# A nanobody against a Collinsella DUF2087 protein

The surface covered by this nanobody was a stretch of helices and adjoining loops on a DUF2087 domain-containing protein from Collinsella. It mixed aromatic and aliphatic side chains with polar and charged ones.

Target sequence, possibly a single domain of the protein: MDELIDFKKRFLKNGELVSIPKKESYKRIMLLWAVSFFELNTSYTELQVNRVLSQLYPDYAVLRRYLVDYGFLLRDERGLKYEVNRDVHGIES

Starting nanobody (VHH): QLQLVESGGGLVQAGGSMRLSCAASRNIKYFPMGWHRQAPGKQRELVAKISLVGTDYADSVKGRFTISRDNTKNTVYLQMNSLKVEDTAVYYCAAFGWLSEYSYWGQGTQVTVSS

Structure prediction before any mutation:
Amino acid sequence: MDELIDFKKRFLKNGELVSIPKKESYKRIMLLWAVSFFELNTSYTELQVNRVLSQLYPDYAVLRRYLVDYGFLLRDERGLKYEVNRDVHGIES
Amino acid sequence: QLQLVESGGGLVQAGGSMRLSCAASRNIKYFPMGWHRQAPGKQRELVAKISLVGTDYADSVKGRFTISRDNTKNTVYLQMNSLKVEDTAVYYCAAFGWLSEYSYWGQGTQVTVSS
Repeated sequence: MDELIDFKKRFLKNGELVSIPKKESYKRIMLLWAVSFFELNTSYTELQVNRVLSQLYPDYAVLRRYLVDYGFLLRDERGLKYEVNRDVHGIES
Repeated sequence: QLQLVESGGGLVQAGGSMRLSCAASRNIKYFPMGWHRQAPGKQRELVAKISLVGTDYADSVKGRFTISRDNTKNTVYLQMNSLKVEDTAVYYCAAFGWLSEYSYWGQGTQVTVSS
């Protein structure tokens, strides 16, 4: 909880990410924050994912890659559909 | 920080209509947004939500309430028609939802429906 407050202070300005944290604990907090902008039990196209993420960070493709690589967003084999991983609190760094 | 400010509440007779507004400090075009309410002695409940993928409503307000947004004004609305005394509550605007520690909340606006 204290790290969430510190993350918001250091890495956010008016609800936008100003830089990607290098420390893994802050990266995980960033990814939890970012994935919270998506609805559970909902299938998204890549365009829809990009639209959400573009409001959080200009380089939305990097942010999308982190979300998928760290397991916060699940992408099908062809990259056609995305959904939130409902077990995000169980993801180990 | 993202700030949300509700307005439009007040006193209204049963059967009447009222529109609530939630002004955001930034562009919220693709953000999931919702209206919640809390009556005295009751738990806060979701009333309506809007996101990139659509809208959803609590059963108690379906057909009477409509959530919408105006992205040019960074504002979310709740149009409330056919108001009932049981709709009396403090109404809160919220951004995001299912990860509550990451959610943003407005201060609330009182709606009082008199018979």

All structures and outcomes here were computed rather than measured, so every statement about binding is a prediction. Residues are numbered sequentially along each chain, without an antibody numbering scheme. Each step was made on, and compared with, the best design so far, called the reference.

## CDR3 and the target's N-terminal half

Step 1 changed binder tryptophan 98 to threonine, and predicted binding fell far below the reference. The indole had rested against target Val35, Ser36, Leu40, Val84 and Val88, and the residue had hydrogen-bonded to the Phe38 backbone. The variant could not be placed reliably. Threonine was probably too small to span this largely nonpolar patch.

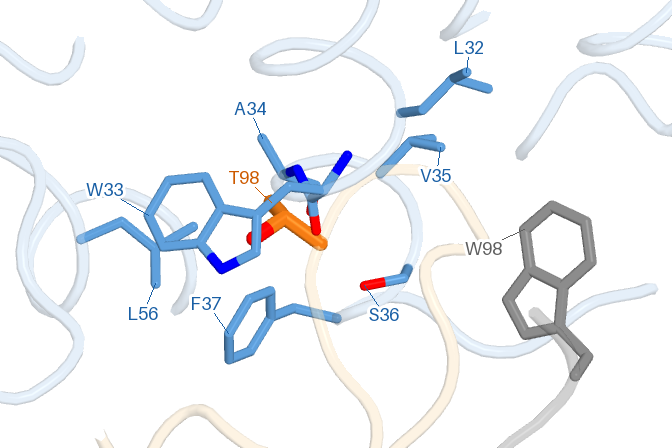
Tryptophan 98 to threonine, overlaid on the earlier pose near target Val35, Ser36 and Phe37, with the old side chain gray, the new one orange and target residues blue. Dashes in these pictures mark polar contacts in a single prediction; the discussion ignores those that don't recur across predictions.

Step 2, glutamate 101 to leucine, was predicted to lose much affinity. Glu101 had touched target Leu4, and the variant had no dependable pose. Leucine might seem a good partner for Leu4, so that contact did not explain the loss.

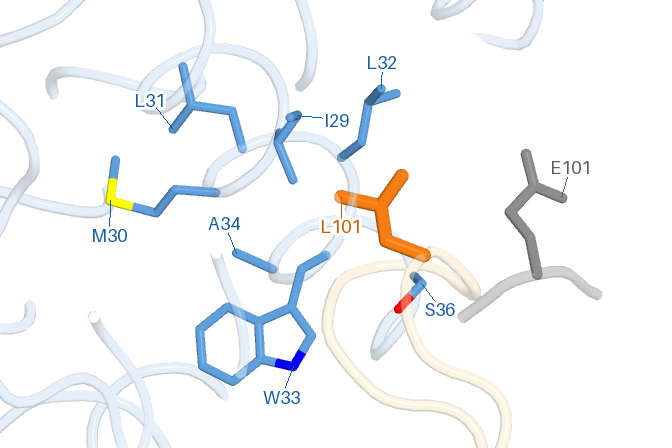
Glutamate 101 to leucine, overlaid on the earlier pose near target Ile29, Leu32 and Trp33.

## The Gln55 helix, the Glu39 loop and their neighbors

Step 3 combined lysine 29 to glutamate with leucine 52 to valine, and the computed verdict was a gain. Lys29 had only grazed target Gln55, whereas Glu29 hydrogen-bonded to it through its own backbone. Binder Leu52 had met only target Gln48. The valine reached target Tyr44, Gln48 and Val52, and its backbone bonded to Gln48. Elsewhere, binder Trp98 gained a bond to the target Val35 backbone, while binder Tyr30 lost contact with target Val52. The shorter valine may have let CDR2 sit closer, but neither mutation was tested alone. Both entered the reference.

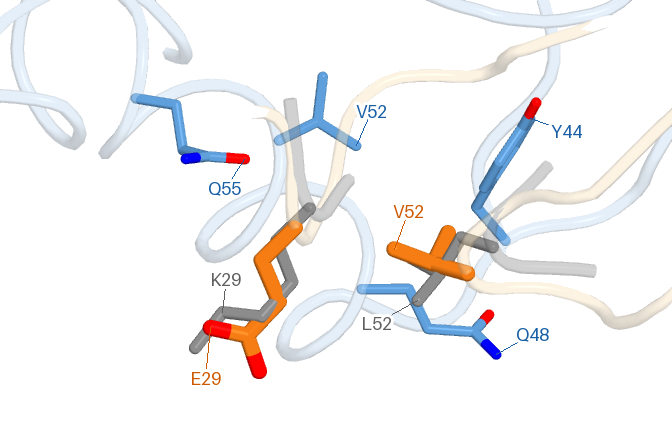
Leucine 52 to valine and lysine 29 to glutamate, with target Tyr44, Gln48, Val52 and Gln55.

In step 4, changing tyrosine 30 to aspartate and tryptophan 98 to threonine left a far weaker predicted binder. Tyr30 had lain against target Arg51 and Gln55, and Trp98 had bonded to the target backbone at Val35 and Phe38. No trustworthy complex emerged. Thr98 had already caused a large loss alone, so this step said little about Asp30.

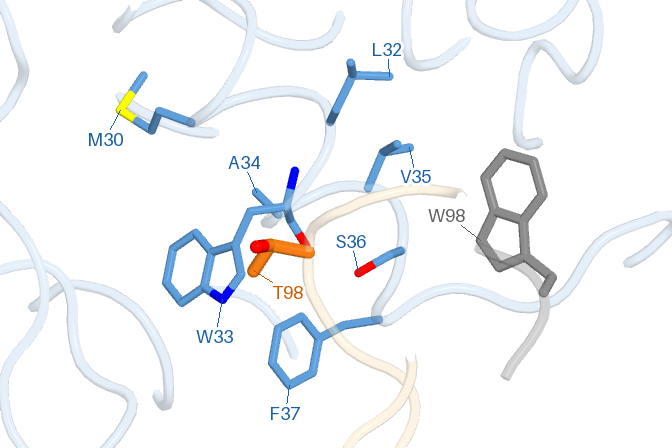
Tryptophan 98 to threonine, overlaid on the earlier pose near target Leu32, Val35 and Ser36.

Step 5, phenylalanine 31 to tyrosine with serine 51 to threonine, greatly underperformed the reference in modeled binding. Tyr31 kept the contacts with target Phe37, Gln55 and Leu56. Thr51 touched target Glu39 but lacked the serine's hydrogen bond to it, and binder Tyr102 picked up target Lys8. Either the missing bond or the cost of putting a hydroxyl among nonpolar side chains could have been responsible.

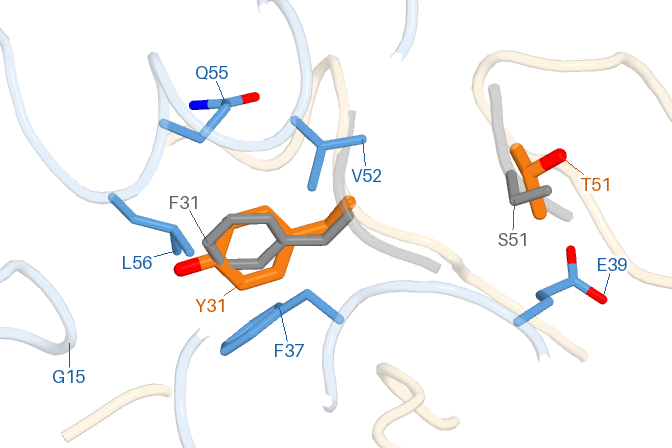
Phenylalanine 31 to tyrosine and serine 51 to threonine, with target Phe37, Glu39, Gln55 and Leu56.

Step 6, tyrosine 30 to threonine with lysine 49 to glycine, was expected to cost a great deal of affinity. Tyr30 had contacted target Arg51 and Gln55, and Lys49 had formed a salt bridge with target Glu39. The variant's placement was uncertain. Glycine offers no charge to pair with Glu39, a plausible cause that could not be separated from the loss of the tyrosine ring.

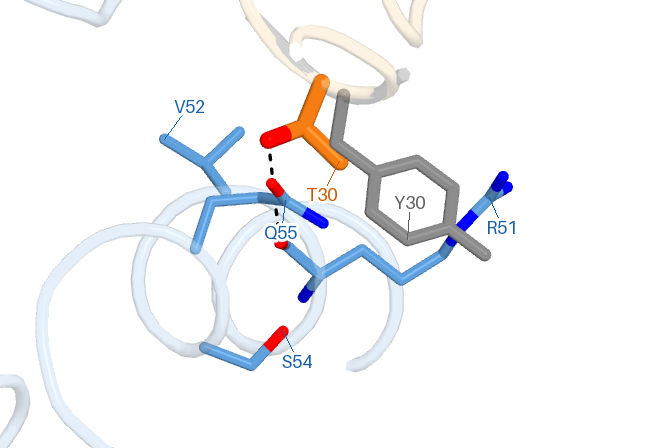
Tyrosine 30 to threonine, with target Arg51, Val52 and Gln55.

Step 7 paired valine 52 to leucine with tryptophan 98 to phenylalanine, for a predicted loss. Leu52 again touched only target Gln48, giving up the valine's wider contacts and backbone bond. Phe98 still lay against target Val35, Ser36, Leu40 and Val84, but made no hydrogen bonds to the target backbone, consistent with its lack of an indole NH. Binder Glu29 also lost its bond to target Gln55. A phenyl ring seemed to preserve much of the packing at position 98, though either mutation could have caused the decline.

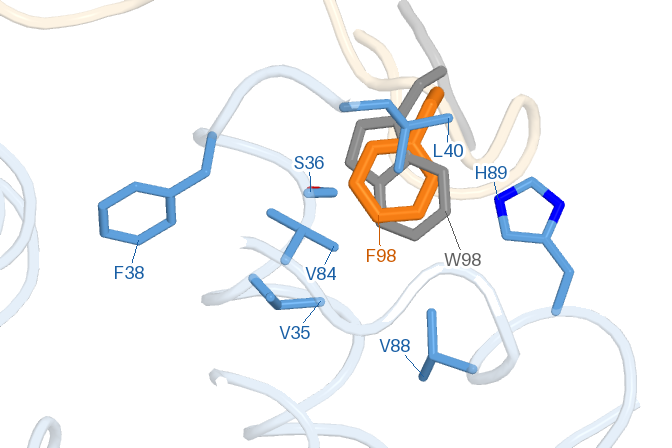
Tryptophan 98 to phenylalanine, with target Val35, Phe38, Leu40 and Val84.

In step 8, mutating valine 53 to leucine and tyrosine 104 to isoleucine made the nanobody a much weaker binder in the prediction. Val53 had sat against target Thr42 and Tyr44. In the reference, Tyr104 hydrogen-bonded to target Trp33 and leaned on Phe37. The variant found no convincing position. An isoleucine side chain cannot make that bond, and leucine may have crowded the target loop, but the two effects were not separated.

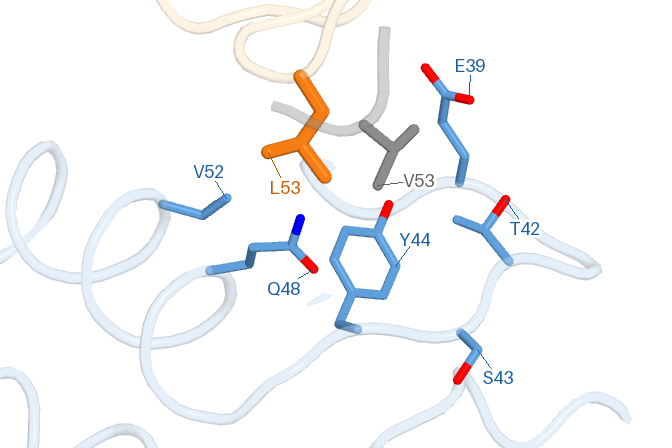
Valine 53 to leucine, with target Glu39, Thr42 and Tyr44.

## Around target Trp33, Phe37 and the Asn14 loop

Step 9 changed proline 32 to isoleucine and tyrosine 102 to tryptophan, and computed binding trailed the reference by a wide margin. Pro32 had touched target Phe37, while Tyr102 had fitted among target Leu4, Leu32, Trp33 and Ser36. New contacts could not be assigned with confidence. The indole may have been too bulky, or replacing proline may have altered the shape of CDR1 in this design.

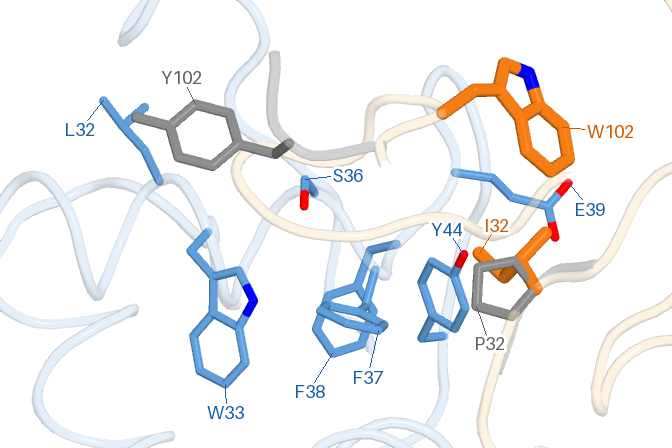
Tyrosine 102 to tryptophan and proline 32 to isoleucine, overlaid on the earlier pose near target Leu32, Trp33 and Phe37.

Step 10, tyrosine 30 to glutamate with tyrosine 102 to phenylalanine, was predicted to lose affinity. Glu30 stayed against target Arg51 and Gln55, but lost the backbone bond to Gln55 and formed no salt bridge. Phe102 kept target Leu4, Leu32 and Trp33, exchanging Ser36 for Lys8. Hydrogen bonds from binder Trp98 to the target Val35 backbone and from binder Tyr104 to target Trp33 also disappeared. This suggested a small shift of CDR3, which could not be traced to one mutation.

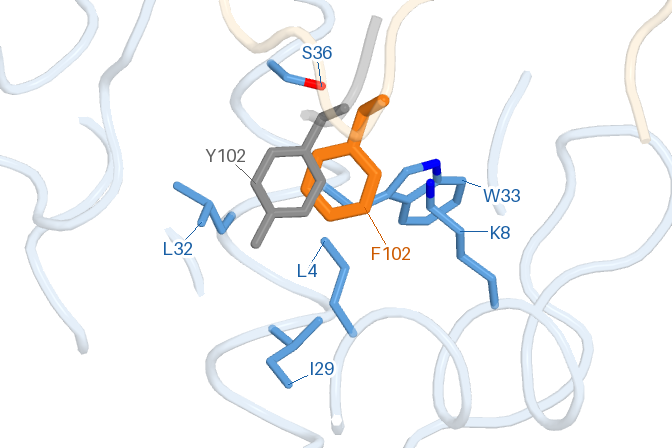
Tyrosine 102 to phenylalanine, with target Leu4, Lys8, Leu32 and Trp33.

Step 11 tested proline 32 to isoleucine alone, and the modeled verdict was a large loss. Proline had contacted target Phe37, and the variant could not be positioned with any certainty. Both side chains are nonpolar, so this reference may have depended on proline's compact shape or restricted backbone. The mutation was also enough to account for step 9 without implicating Trp102.

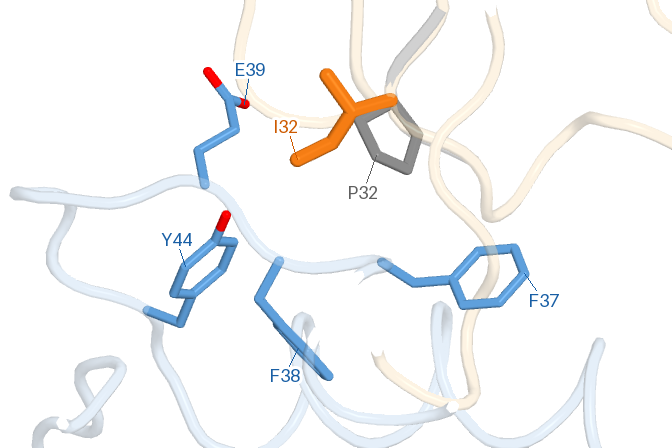
Proline 32 to isoleucine, overlaid on the earlier pose near target Phe37, Phe38, Glu39 and Tyr44.

In step 12, changing arginine 26 to threonine and lysine 49 to leucine left a much poorer predicted binder. Arg26 had formed a salt bridge with target Glu16, touched Asn14 and bonded to the backbones of Gly15 and Gln55. Lys49 had paired with target Glu39. No reliable arrangement was found. Removing both long, positive side chains probably left these polar sites without partners, although the share of each was unknown.

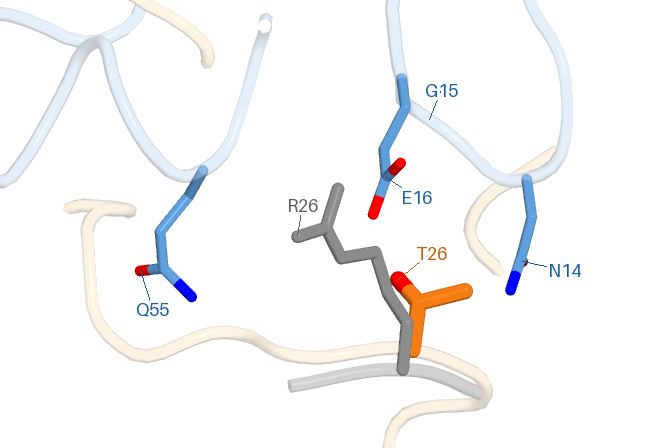
Arginine 26 to threonine, overlaid on the earlier pose near target Asn14, Gly15, Glu16 and Gln55.

Step 13, phenylalanine 96 to glycine, outperformed the reference in predicted binding. Both residues made only marginal contact with target Ser36 and Phe37, so the contacts did not explain the gain. Removing the ring may have given the neighboring binder loops room to settle. Gly96 was carried forward.

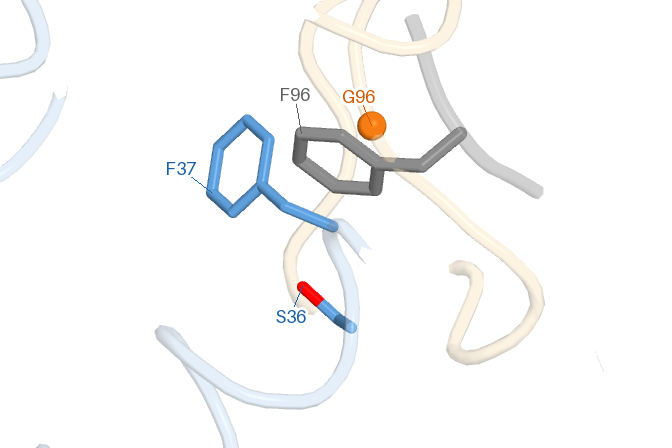
Phenylalanine 96 to glycine, with target Ser36 and Phe37.

## CDR1 between target Phe37 and Arg51

Step 14, phenylalanine 31 to asparagine, was expected to lower affinity sharply. Phe31 had nestled against target Phe37, Gln55 and Leu56, with a backbone hydrogen bond to Gln55. The variant gave no credible bound structure. A small polar amide was probably a poor substitute for a ring between Phe37 and Leu56.

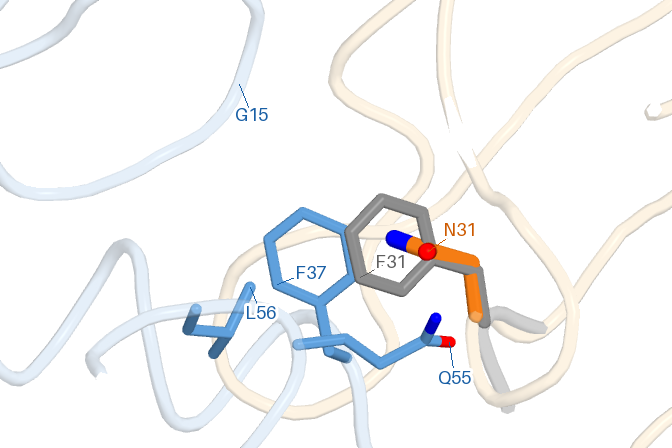
Phenylalanine 31 to asparagine, overlaid on the earlier pose near target Phe37, Gln55 and Leu56.

Step 15 combined tyrosine 30 to aspartate with proline 32 to isoleucine, and the computed result was a gain. Asp30 kept the contacts with target Arg51 and Gln55, trading the backbone bond to Gln55 for a salt bridge with Arg51. Ile32 retained target Phe37 and also reached Glu39. Binder Arg26 gained a hydrogen bond to target Gln55 and binder Val52 reached target Arg51, while binder Asn27 and Phe31 lost their bonds to Gln55. Both mutations joined the reference.

Ile32 had been strongly unfavorable in step 11, but it now had Asp30 and Gly96 alongside it. The new salt bridge may have compensated for it, or removal of the Phe96 ring may have made room. No variant distinguished these explanations.

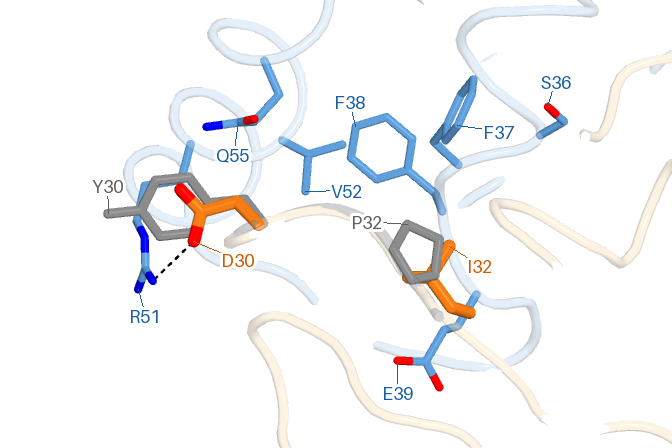
Tyrosine 30 to aspartate and proline 32 to isoleucine, with target Phe37, Glu39, Arg51 and Gln55.

## CDR3 beside target Leu4 and Trp33

In step 16, mutating glutamate 101 to leucine and tyrosine 102 to tryptophan produced a far weaker modeled binder. Glu101 had touched target Leu4 and bonded through its backbone to Lys8. Tyr102 had lain among target Leu4, Ile29, Leu32 and Trp33. The variant's pose was unresolved. Leu101 had been damaging alone in step 2, so the effect of Trp102 again remained unclear.

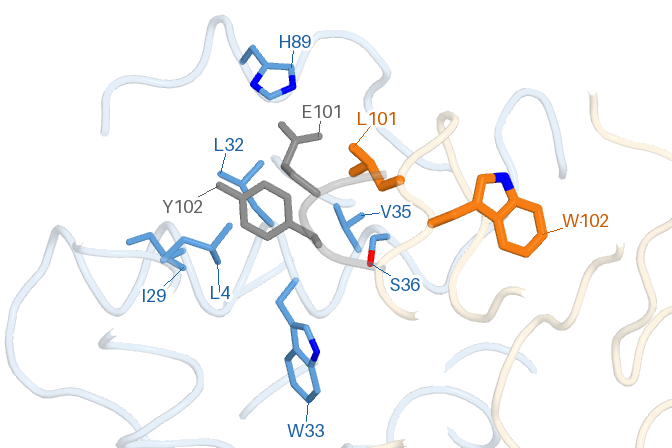
Tyrosine 102 to tryptophan and glutamate 101 to leucine, overlaid on the earlier pose near target Leu4, Ile29, Leu32 and Trp33.

Step 17, tyrosine 104 to methionine, fell far short of the reference in predicted binding. Methionine kept target Phe37 and reached Gly15, but lost the hydrogen bond to Trp33. The binder's N-terminus also rearranged: Gln1 lost its bonds to the target Lys8 and Leu12 backbones, and Gln1 and Leu2 engaged target Asn14 instead. Binder Ser25 lost its backbone bond to Asn14, while binder Arg26 gained a salt bridge with target Glu16. The new contacts apparently did not make up for a rigid ring carrying a hydroxyl.

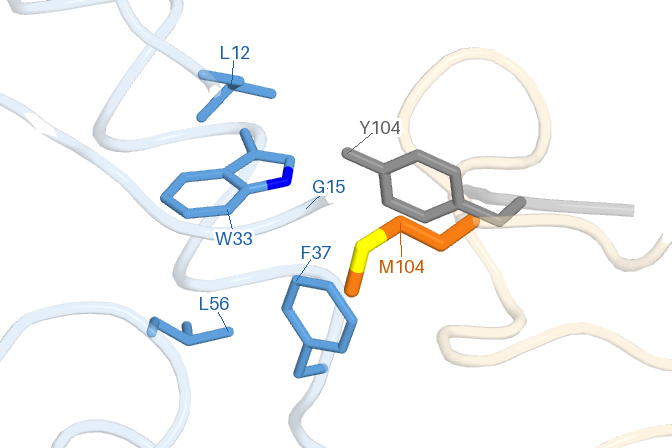
Tyrosine 104 to methionine, with target Gly15, Trp33 and Phe37.

## The whole interface

The best design came from step 15. It carried lysine 29 to glutamate, tyrosine 30 to aspartate, proline 32 to isoleucine, leucine 52 to valine and phenylalanine 96 to glycine. Its predicted binding was far better than that of the starting design, and confidence in its modeled interface was moderate.

Final nanobody: QLQLVESGGGLVQAGGSMRLSCAASRNIEDFIMGWHRQAPGKQRELVAKISVVGTDYADSVKGRFTISRDNTKNTVYLQMNSLKVEDTAVYYCAAGGWLSEYSYWGQGTQVTVSS

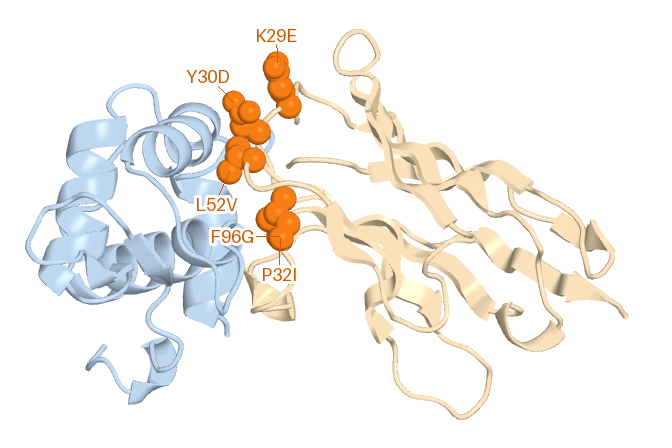
The final complex, with the target pale blue, the binder pale orange and the side chains that differ from the start as orange spheres.

The predictions favored a binder built around three aromatic residues, each supported by a single-mutation step. Trp98 covered the target patch around Leu40 and Val84 while bonding to the nearby backbone. Phe31 met target Phe37 and Leu56, and Tyr104 combined contact with Phe37 and a bond to Trp33. Glutamate was preferred to leucine at binder position 101, and glycine to phenylalanine at 96, for reasons the contacts left open.

Paired mutations gave less direct support for the rest. The favored binder had Lys49 and Ser51 facing target Glu39, Arg26 at the target's Asn14 loop, and Asp30 opposite target Arg51. It kept compact valines at 52 and 53 beside target Tyr44, and Tyr102 against target Leu32 and Trp33.

The predictions argued against small polar residues at binder positions 31 and 98, nonaromatic replacements at 104, and removing the partners of the target's acidic residues. Isoleucine at 32 was favored only in the company of Asp30 and Gly96, so those residues are best carried together.